Substitutions in a minibinder against a bacterial short-chain dehydrogenase

The starting design was an 89-residue minibinder modelled against a bacterial short-chain dehydrogenase, whose sequence here may cover only part of the enzyme.

Target: MLLENKNAIIYGGSGAIGRGVAKTFAREGAKVFLVGRTRATLEKAAQEVIAAGGSAEVGVALRRAEHDAEGK

Starting design: SDEEETIVFIDVKNQSEEEIEEAFEENPNSLIVVFIDDDLDDETVKKIAKILAKHASKTPLVIITDKKIFEKLLEVAPELAEKVIILEQ

Backbone model:
Amino acid sequence: MLLENKNAIIYGGSGAIGRGVAKTFAREGAKVFLVGRTRATLEKAAQEVIAAGGSAEVGVALRRAEHDAEGK
Amino acid sequence: SDEEETIVFIDVKNQSEEEIEEAFEENPNSLIVVFIDDDLDDETVKKIAKILAKHASKTPLVIITDKKIFEKLLEVAPELAEKVIILEQ
Repeated sequence: MLLENKNAIIYGGSGAIGRGVAKTFAREGAKVFLVGRTRATLEKAAQEVIAAGGSAEVGVALRRAEHDAEGK
Repeated sequence: SDEEETIVFIDVKNQSEEEIEEAFEENPNSLIVVFIDDDLDDETVKKIAKILAKHASKTPLVIITDKKIFEKLLEVAPELAEKVIILEQ
């Protein structure tokens, strides 16, 4: 497969484009990491990949870069 | 291990400028594939072009978009031309 032994990180992973890319990359052998703001929709997208025989995990991205800089 | 063999995909429509910038900063040695939808306004596309140009010489970059957006990107950053794959319908 084109992406065998690759990791793929997909920003916007629960959106329509992101889910399609995730399934395609996973079909080509990648381990997929779906990143976005909403855990529930990310987990549903990851389950779609897993149901198709792929490997997927989720990561919730926080819009907290400014907040983290202030709260350090 | 395979850390340097990571591919990053960014759909810019659902990302702020800050989030796009952070994706490049968090993945300095990855191939980064950026998808730019044709429904973004010109001002947003030009801002995205500046971010992409900032990182284009530092990080392997592929930009997937249509011809209309491609022309707008080149108005701001002609060096991006070799990074673009144009999707035709």

All structures and effects on binding were computed with a model, and none was measured.

The binder laid its first strand alongside a target strand, with binder E5, I7, F9 and D11 making backbone hydrogen bonds to target N7, I9 and Y11. Binder F9 rested against target I10, I17 and V21, and binder F35 also reached I17. Target Y11 was surrounded by binder V8, I10, Q15 and A23 and hydrogen-bonded to binder N27. From the binder's first helix, E19 formed a salt bridge with target R37. This design served as the initial parent sequence.

As long as A23L/F35V was included, the binder was predicted to underperform the parent sequence. Binder A23, in the first helix, had touched target Y11, and F35, in the second strand, had touched target I17. The variant could not be placed reliably. Leucine may have crowded the tyrosine, or valine may have fallen short of the isoleucine.

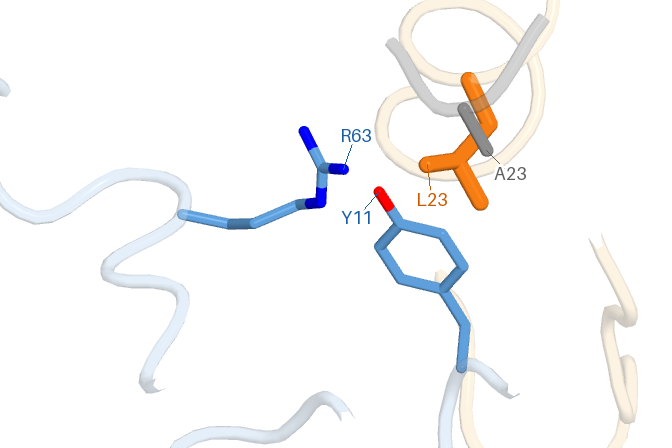
A23L near target Y11 and R63, with the old side chain gray, the new one orange and target residues blue. In every panel, a dashed line is a polar contact in that particular model; only those that persist from model to model count as bonds in the text.

Scoring E5P/I7V suggested poorer binding to the target. In the binder's opening loop, P5 lay against target K6 but lost the backbone hydrogen bond to target N7, plausibly because proline has no amide hydrogen. Binder V7 kept its strand pairing and added contact with target F25, which apparently did not compensate.

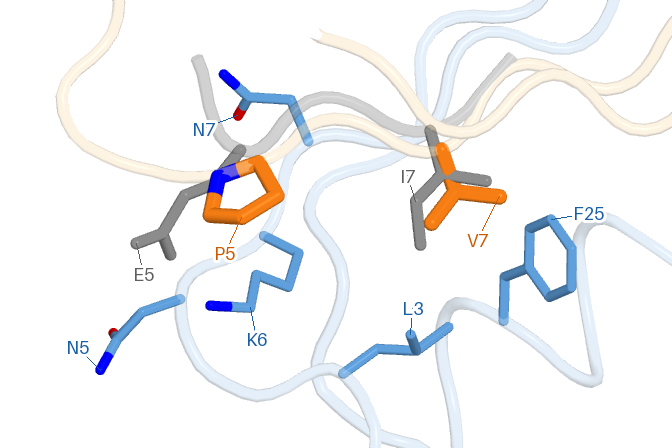
E5P/I7V with target K6, N7 and F25.

Introduced into this binder, V8Y/I10V was a large setback for predicted binding. Both first-strand positions had contacted target Y11, and V8 had also met target I9. The model found no dependable arrangement for the variant. A bulky ring at one position and a shorter side chain at the other may have spoiled the fit around Y11.

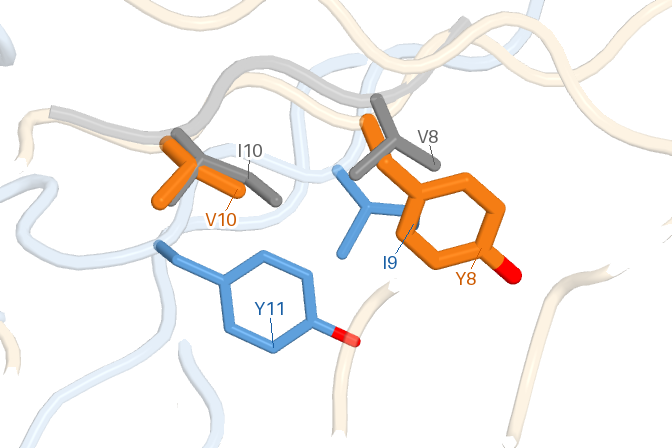
V8Y/I10V beside target I9 and Y11.

With F9P/Q15L in place, the target was predicted to be engaged far worse than by the parent sequence, and the binding geometry became uncertain. Binder F9 had supplied both strand pairing and hydrophobic packing, while loop residue Q15 had touched target Y11. Proline removes the ring and a backbone donor, making it the likelier cause, although the two substitutions were not separated.

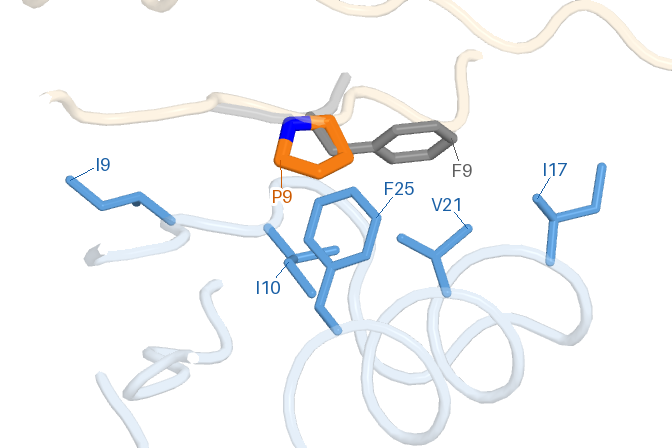
F9P with target I9, I10, I17, V21 and F25.

For E18D/F35Y, the model expected binding to hold. Binder position 18, in the first helix, made no lasting target contact with either acid, and Y35 met target I17 as phenylalanine had. Binder N14 gained a backbone hydrogen bond to target R37 without evident benefit. The parent sequence was retained.

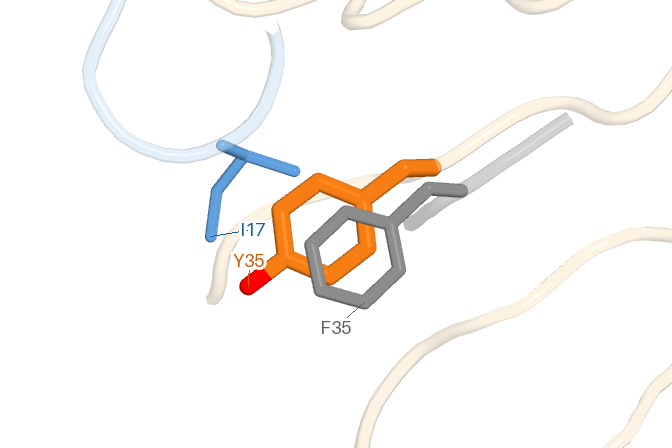
F35Y beside target I17.

Variant T6H/E18Q was computed to be likely looser than the parent sequence. Binder T6, in the first strand, had lain against target N7 and I9, whereas E18 had no regular partner. No trustworthy complex emerged to explain the result, though replacing a compact, strand-favoring threonine with histidine may have disturbed the pairing.

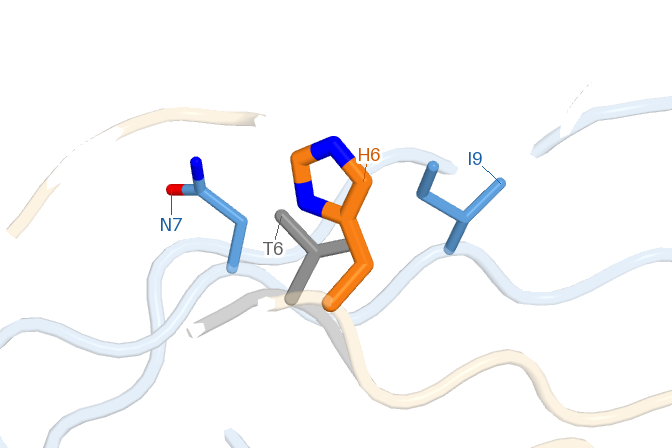
T6H beside target N7 and I9.

As long as E5D/Q15L was included, the binder was predicted to outbind the parent sequence by a wide margin. Binder D5 kept the backbone bond to target N7 and added a salt bridge to target K6. L15 stayed against target Y11, and binder E22 gained contact with target L62. The shorter acid may have positioned its charge better, and leucine may have given the aromatic ring a more suitable nonpolar neighbor. Neither could be credited alone, and both were carried into the new parent sequence.

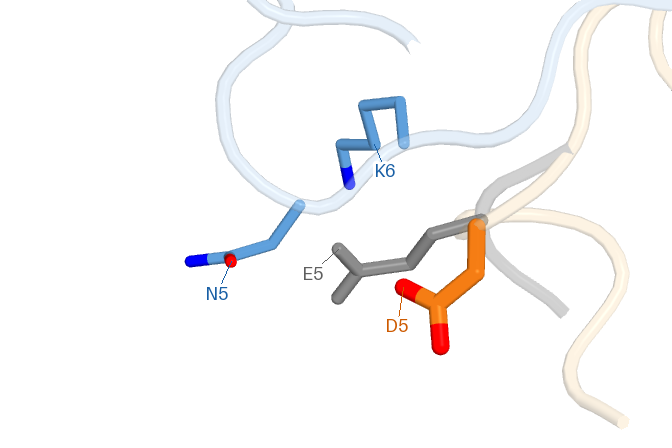
E5D with target N5 and K6.

Scoring F9Y/E22Q suggested much poorer binding. Binder Y9 preserved the strand pairing and contact with target I10 and V21, but lost I17. In the first helix, E22 had touched target L62 and R63 and hydrogen-bonded to the R63 backbone, and Q22 maintained none of this. A hydroxyl in a hydrophobic patch and the loss of a charged acceptor could each have contributed.

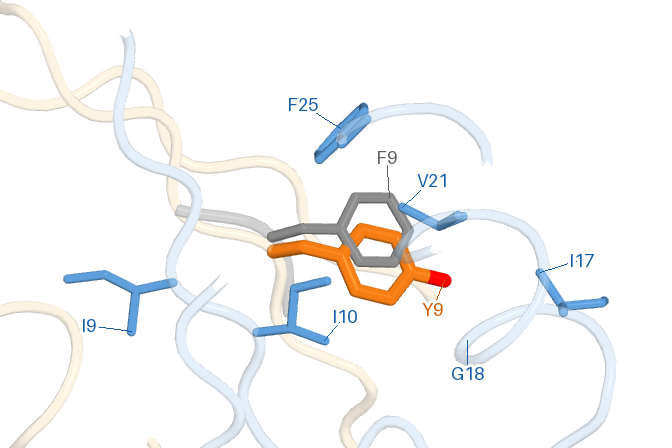
F9Y with target I10, I17, V21 and F25.

Introduced into this binder, E4K/E19P was a setback for predicted binding. Binder loop position 4 only grazed target K6 with either charge. P19 gave up the salt bridge to target R37 and the packing against R37 and L62, merely brushing target Y11, and binder N27 lost its hydrogen bond to Y11. Besides removing the acid, proline may have distorted the first helix.

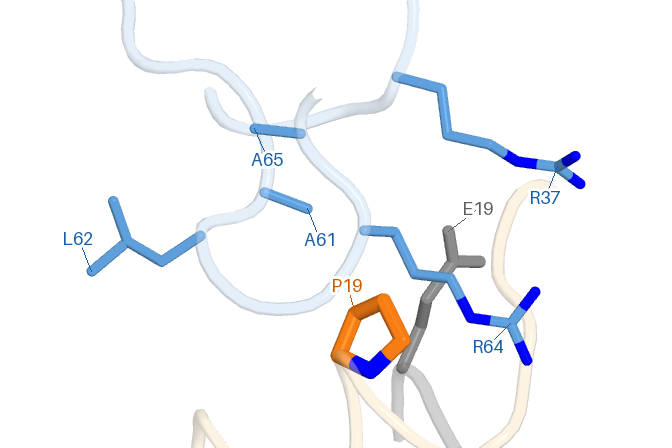
E19P with target R37, A61, L62 and R64.

With N14E/L15R in place, the modelled target was engaged far worse than by the parent sequence. Binder loop residue 14 went from skimming target G15 and R37 to resting on target G12. R15 still met target Y11, but binder E22 lost its packing on target L62, and binder N27 its bond to Y11. An arginine close to target R37 may have unsettled this region through charge repulsion.

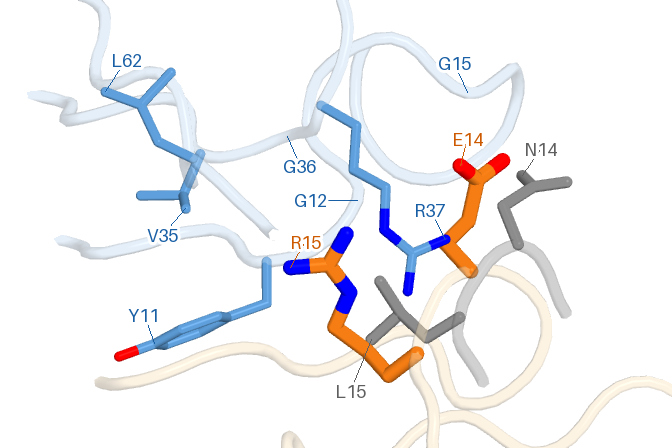
N14E/L15R with target Y11, G12, G15, R37 and L62.

For E22D/F35D, the model expected binding to fall. Binder D22 scarcely reached target R63, losing the hydrogen bond and the contact with target L62, while D35 hardly met target I17. Aspartate was probably too short at the first site, and both too short and too polar at the second. A new hydrogen bond from binder E26 to target Y11 did not make up the difference.

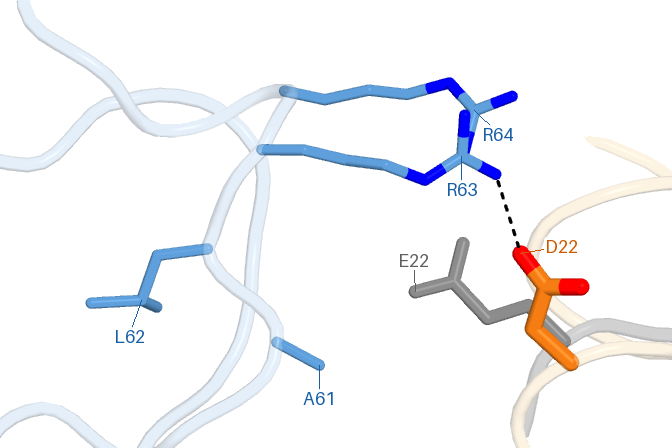
E22D with target A61, L62, R63 and R64.

Variant V8M/A23W was computed to be likely far looser than the parent sequence, and the model did not settle on a binding mode. Binder V8 and A23 had both bordered target Y11 with small side chains. As with V8Y and A23L, enlarging them may have left the tyrosine too little room.

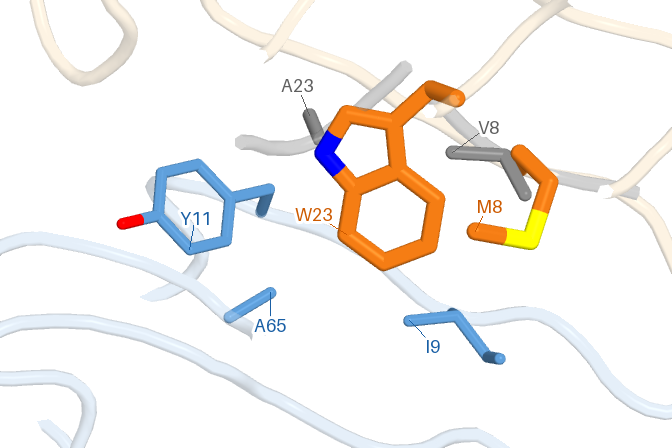
V8M/A23W with target I9, Y11 and A65.

As long as I7V/F9W was included, the binder was expected to underperform the parent sequence. Both positions kept their backbone bonds. Binder V7 added contacts with target A8 and F25, while W9 kept target I10 and V21 but exchanged I17 for F25. The larger ring may have fitted the patch less well, although I7V had also appeared in an earlier variant with poorer predicted binding.

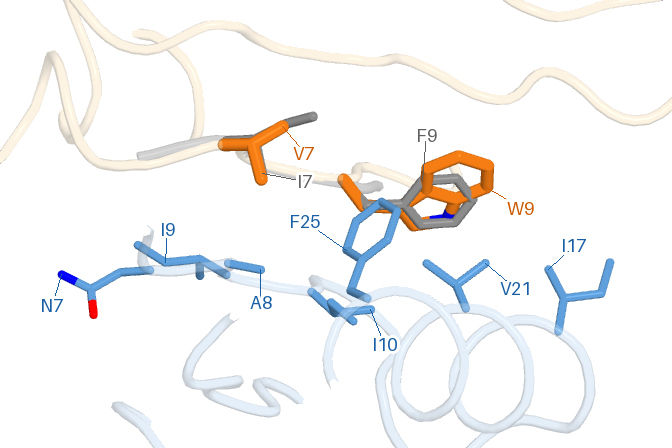
I7V/F9W with target A8, I10, I17, V21 and F25.

Scoring N14E/E82K suggested better binding to the target. Where binder N14 had made only glancing contacts, E14 settled against target G12 and made a backbone hydrogen bond to target R37. Position 82, in the binder's fourth helix, had no persistent target contact before or after. The contacts pointed toward E14, though it was not tested alone, and the result implicated L15R in the earlier N14E/L15R loss. Both N14E and E82K entered the parent sequence.

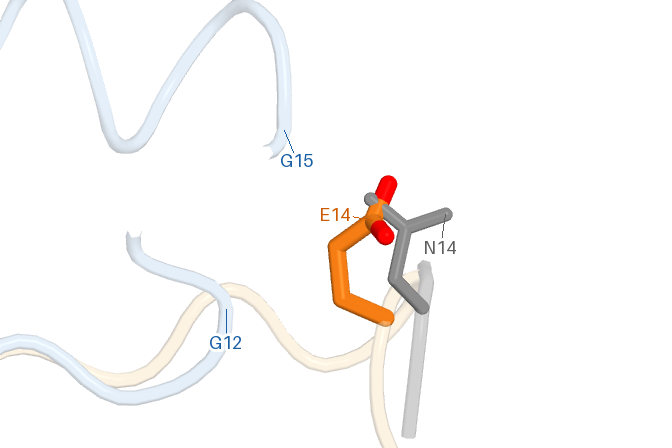
N14E beside target G12 and G15.

Introduced into this binder, F35Y/E88L was a neutral change for predicted binding. Binder Y35 again preserved contact with target I17, suggesting that either ring served there. Position 88, in the binder's terminal loop, did not engage the target consistently in either form. Neither substitution was kept.

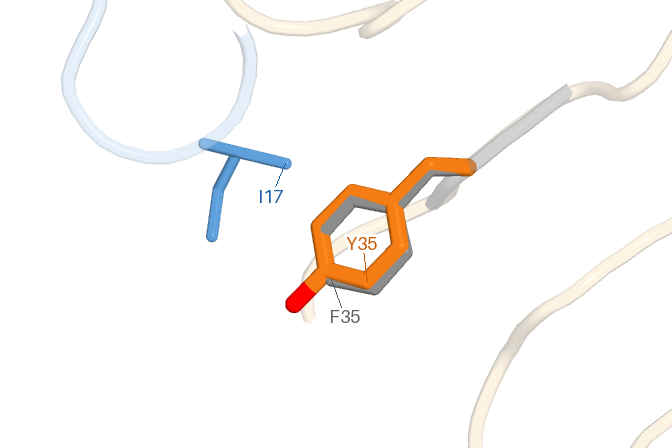
F35Y with target I17.

With F9M/E19F in place, the target was predicted to be engaged far worse than by the parent sequence. Binder M9 kept its backbone bonds and contact with target I10 and V21, but lost I17. F19 lay against target Y11, V35, G36 and R37, giving up the R37 salt bridge and the L62 contact, and binder E14 gained contact with target G15. The added packing apparently could not replace the charge pair, the ring at position 9, or both.

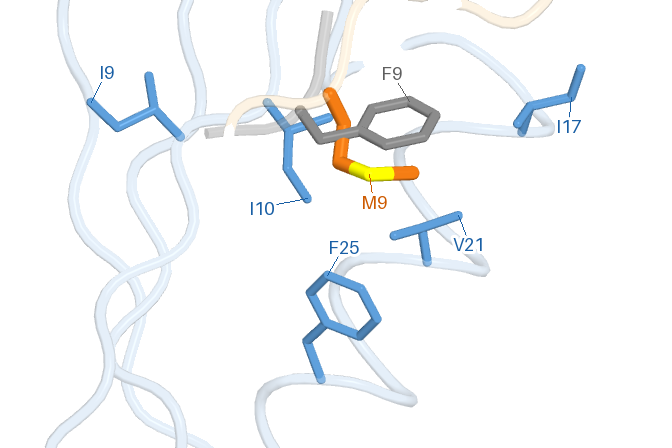
F9M with target I9, I10, I17, V21 and F25.

The best design overall carried E5D/N14E/Q15L/E82K. Its predicted binding was far better than that of the starting design, and its confidently modelled interface also included a salt bridge from binder E25 to target R63.

Final design: SDEEDTIVFIDVKELSEEEIEEAFEENPNSLIVVFIDDDLDDETVKKIAKILAKHASKTPLVIITDKKIFEKLLEVAPELAKKVIILEQ

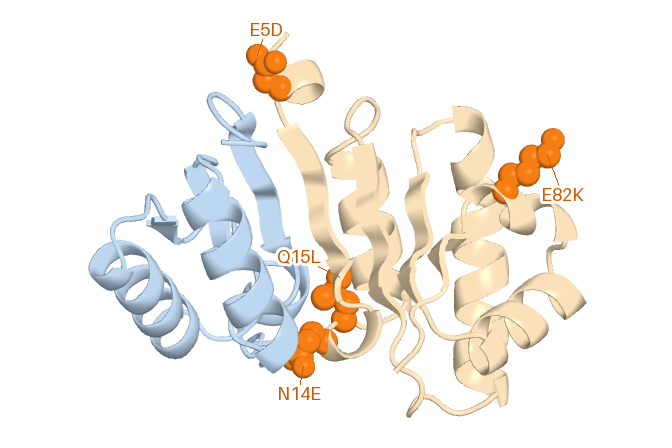
The whole final complex, with the target pale blue, the binder pale orange and side chains that differ from the start as orange spheres.

Because the substitutions came in pairs, the preferences at single positions remained inferences. The predictions favored an unbroken backbone pairing between binder residues 5 to 11 and target N7, I9 and Y11, with threonine kept at binder position 6. The hydrophobic patch around target I17 was best served by phenylalanine at binder position 9, where tyrosine, tryptophan and methionine all lost that contact, and by phenylalanine or tyrosine at 35. Around target Y11, they favored a snug nonpolar surround of binder V8, I10, L15 and A23, with a hydrogen bond from N27.

At the edges, the predictions favored acidic binder residues: aspartate at 5 for target K6, glutamate at 14 and 19 near target R37, and glutamate at 22 and 25 for target R63. They argued against proline in the pairing segment or first helix, extra bulk at binder positions 8 and 23, positive charge at 15, a small or charged residue at 35, and shortening or neutralizing the glutamates that reach the target from the first helix.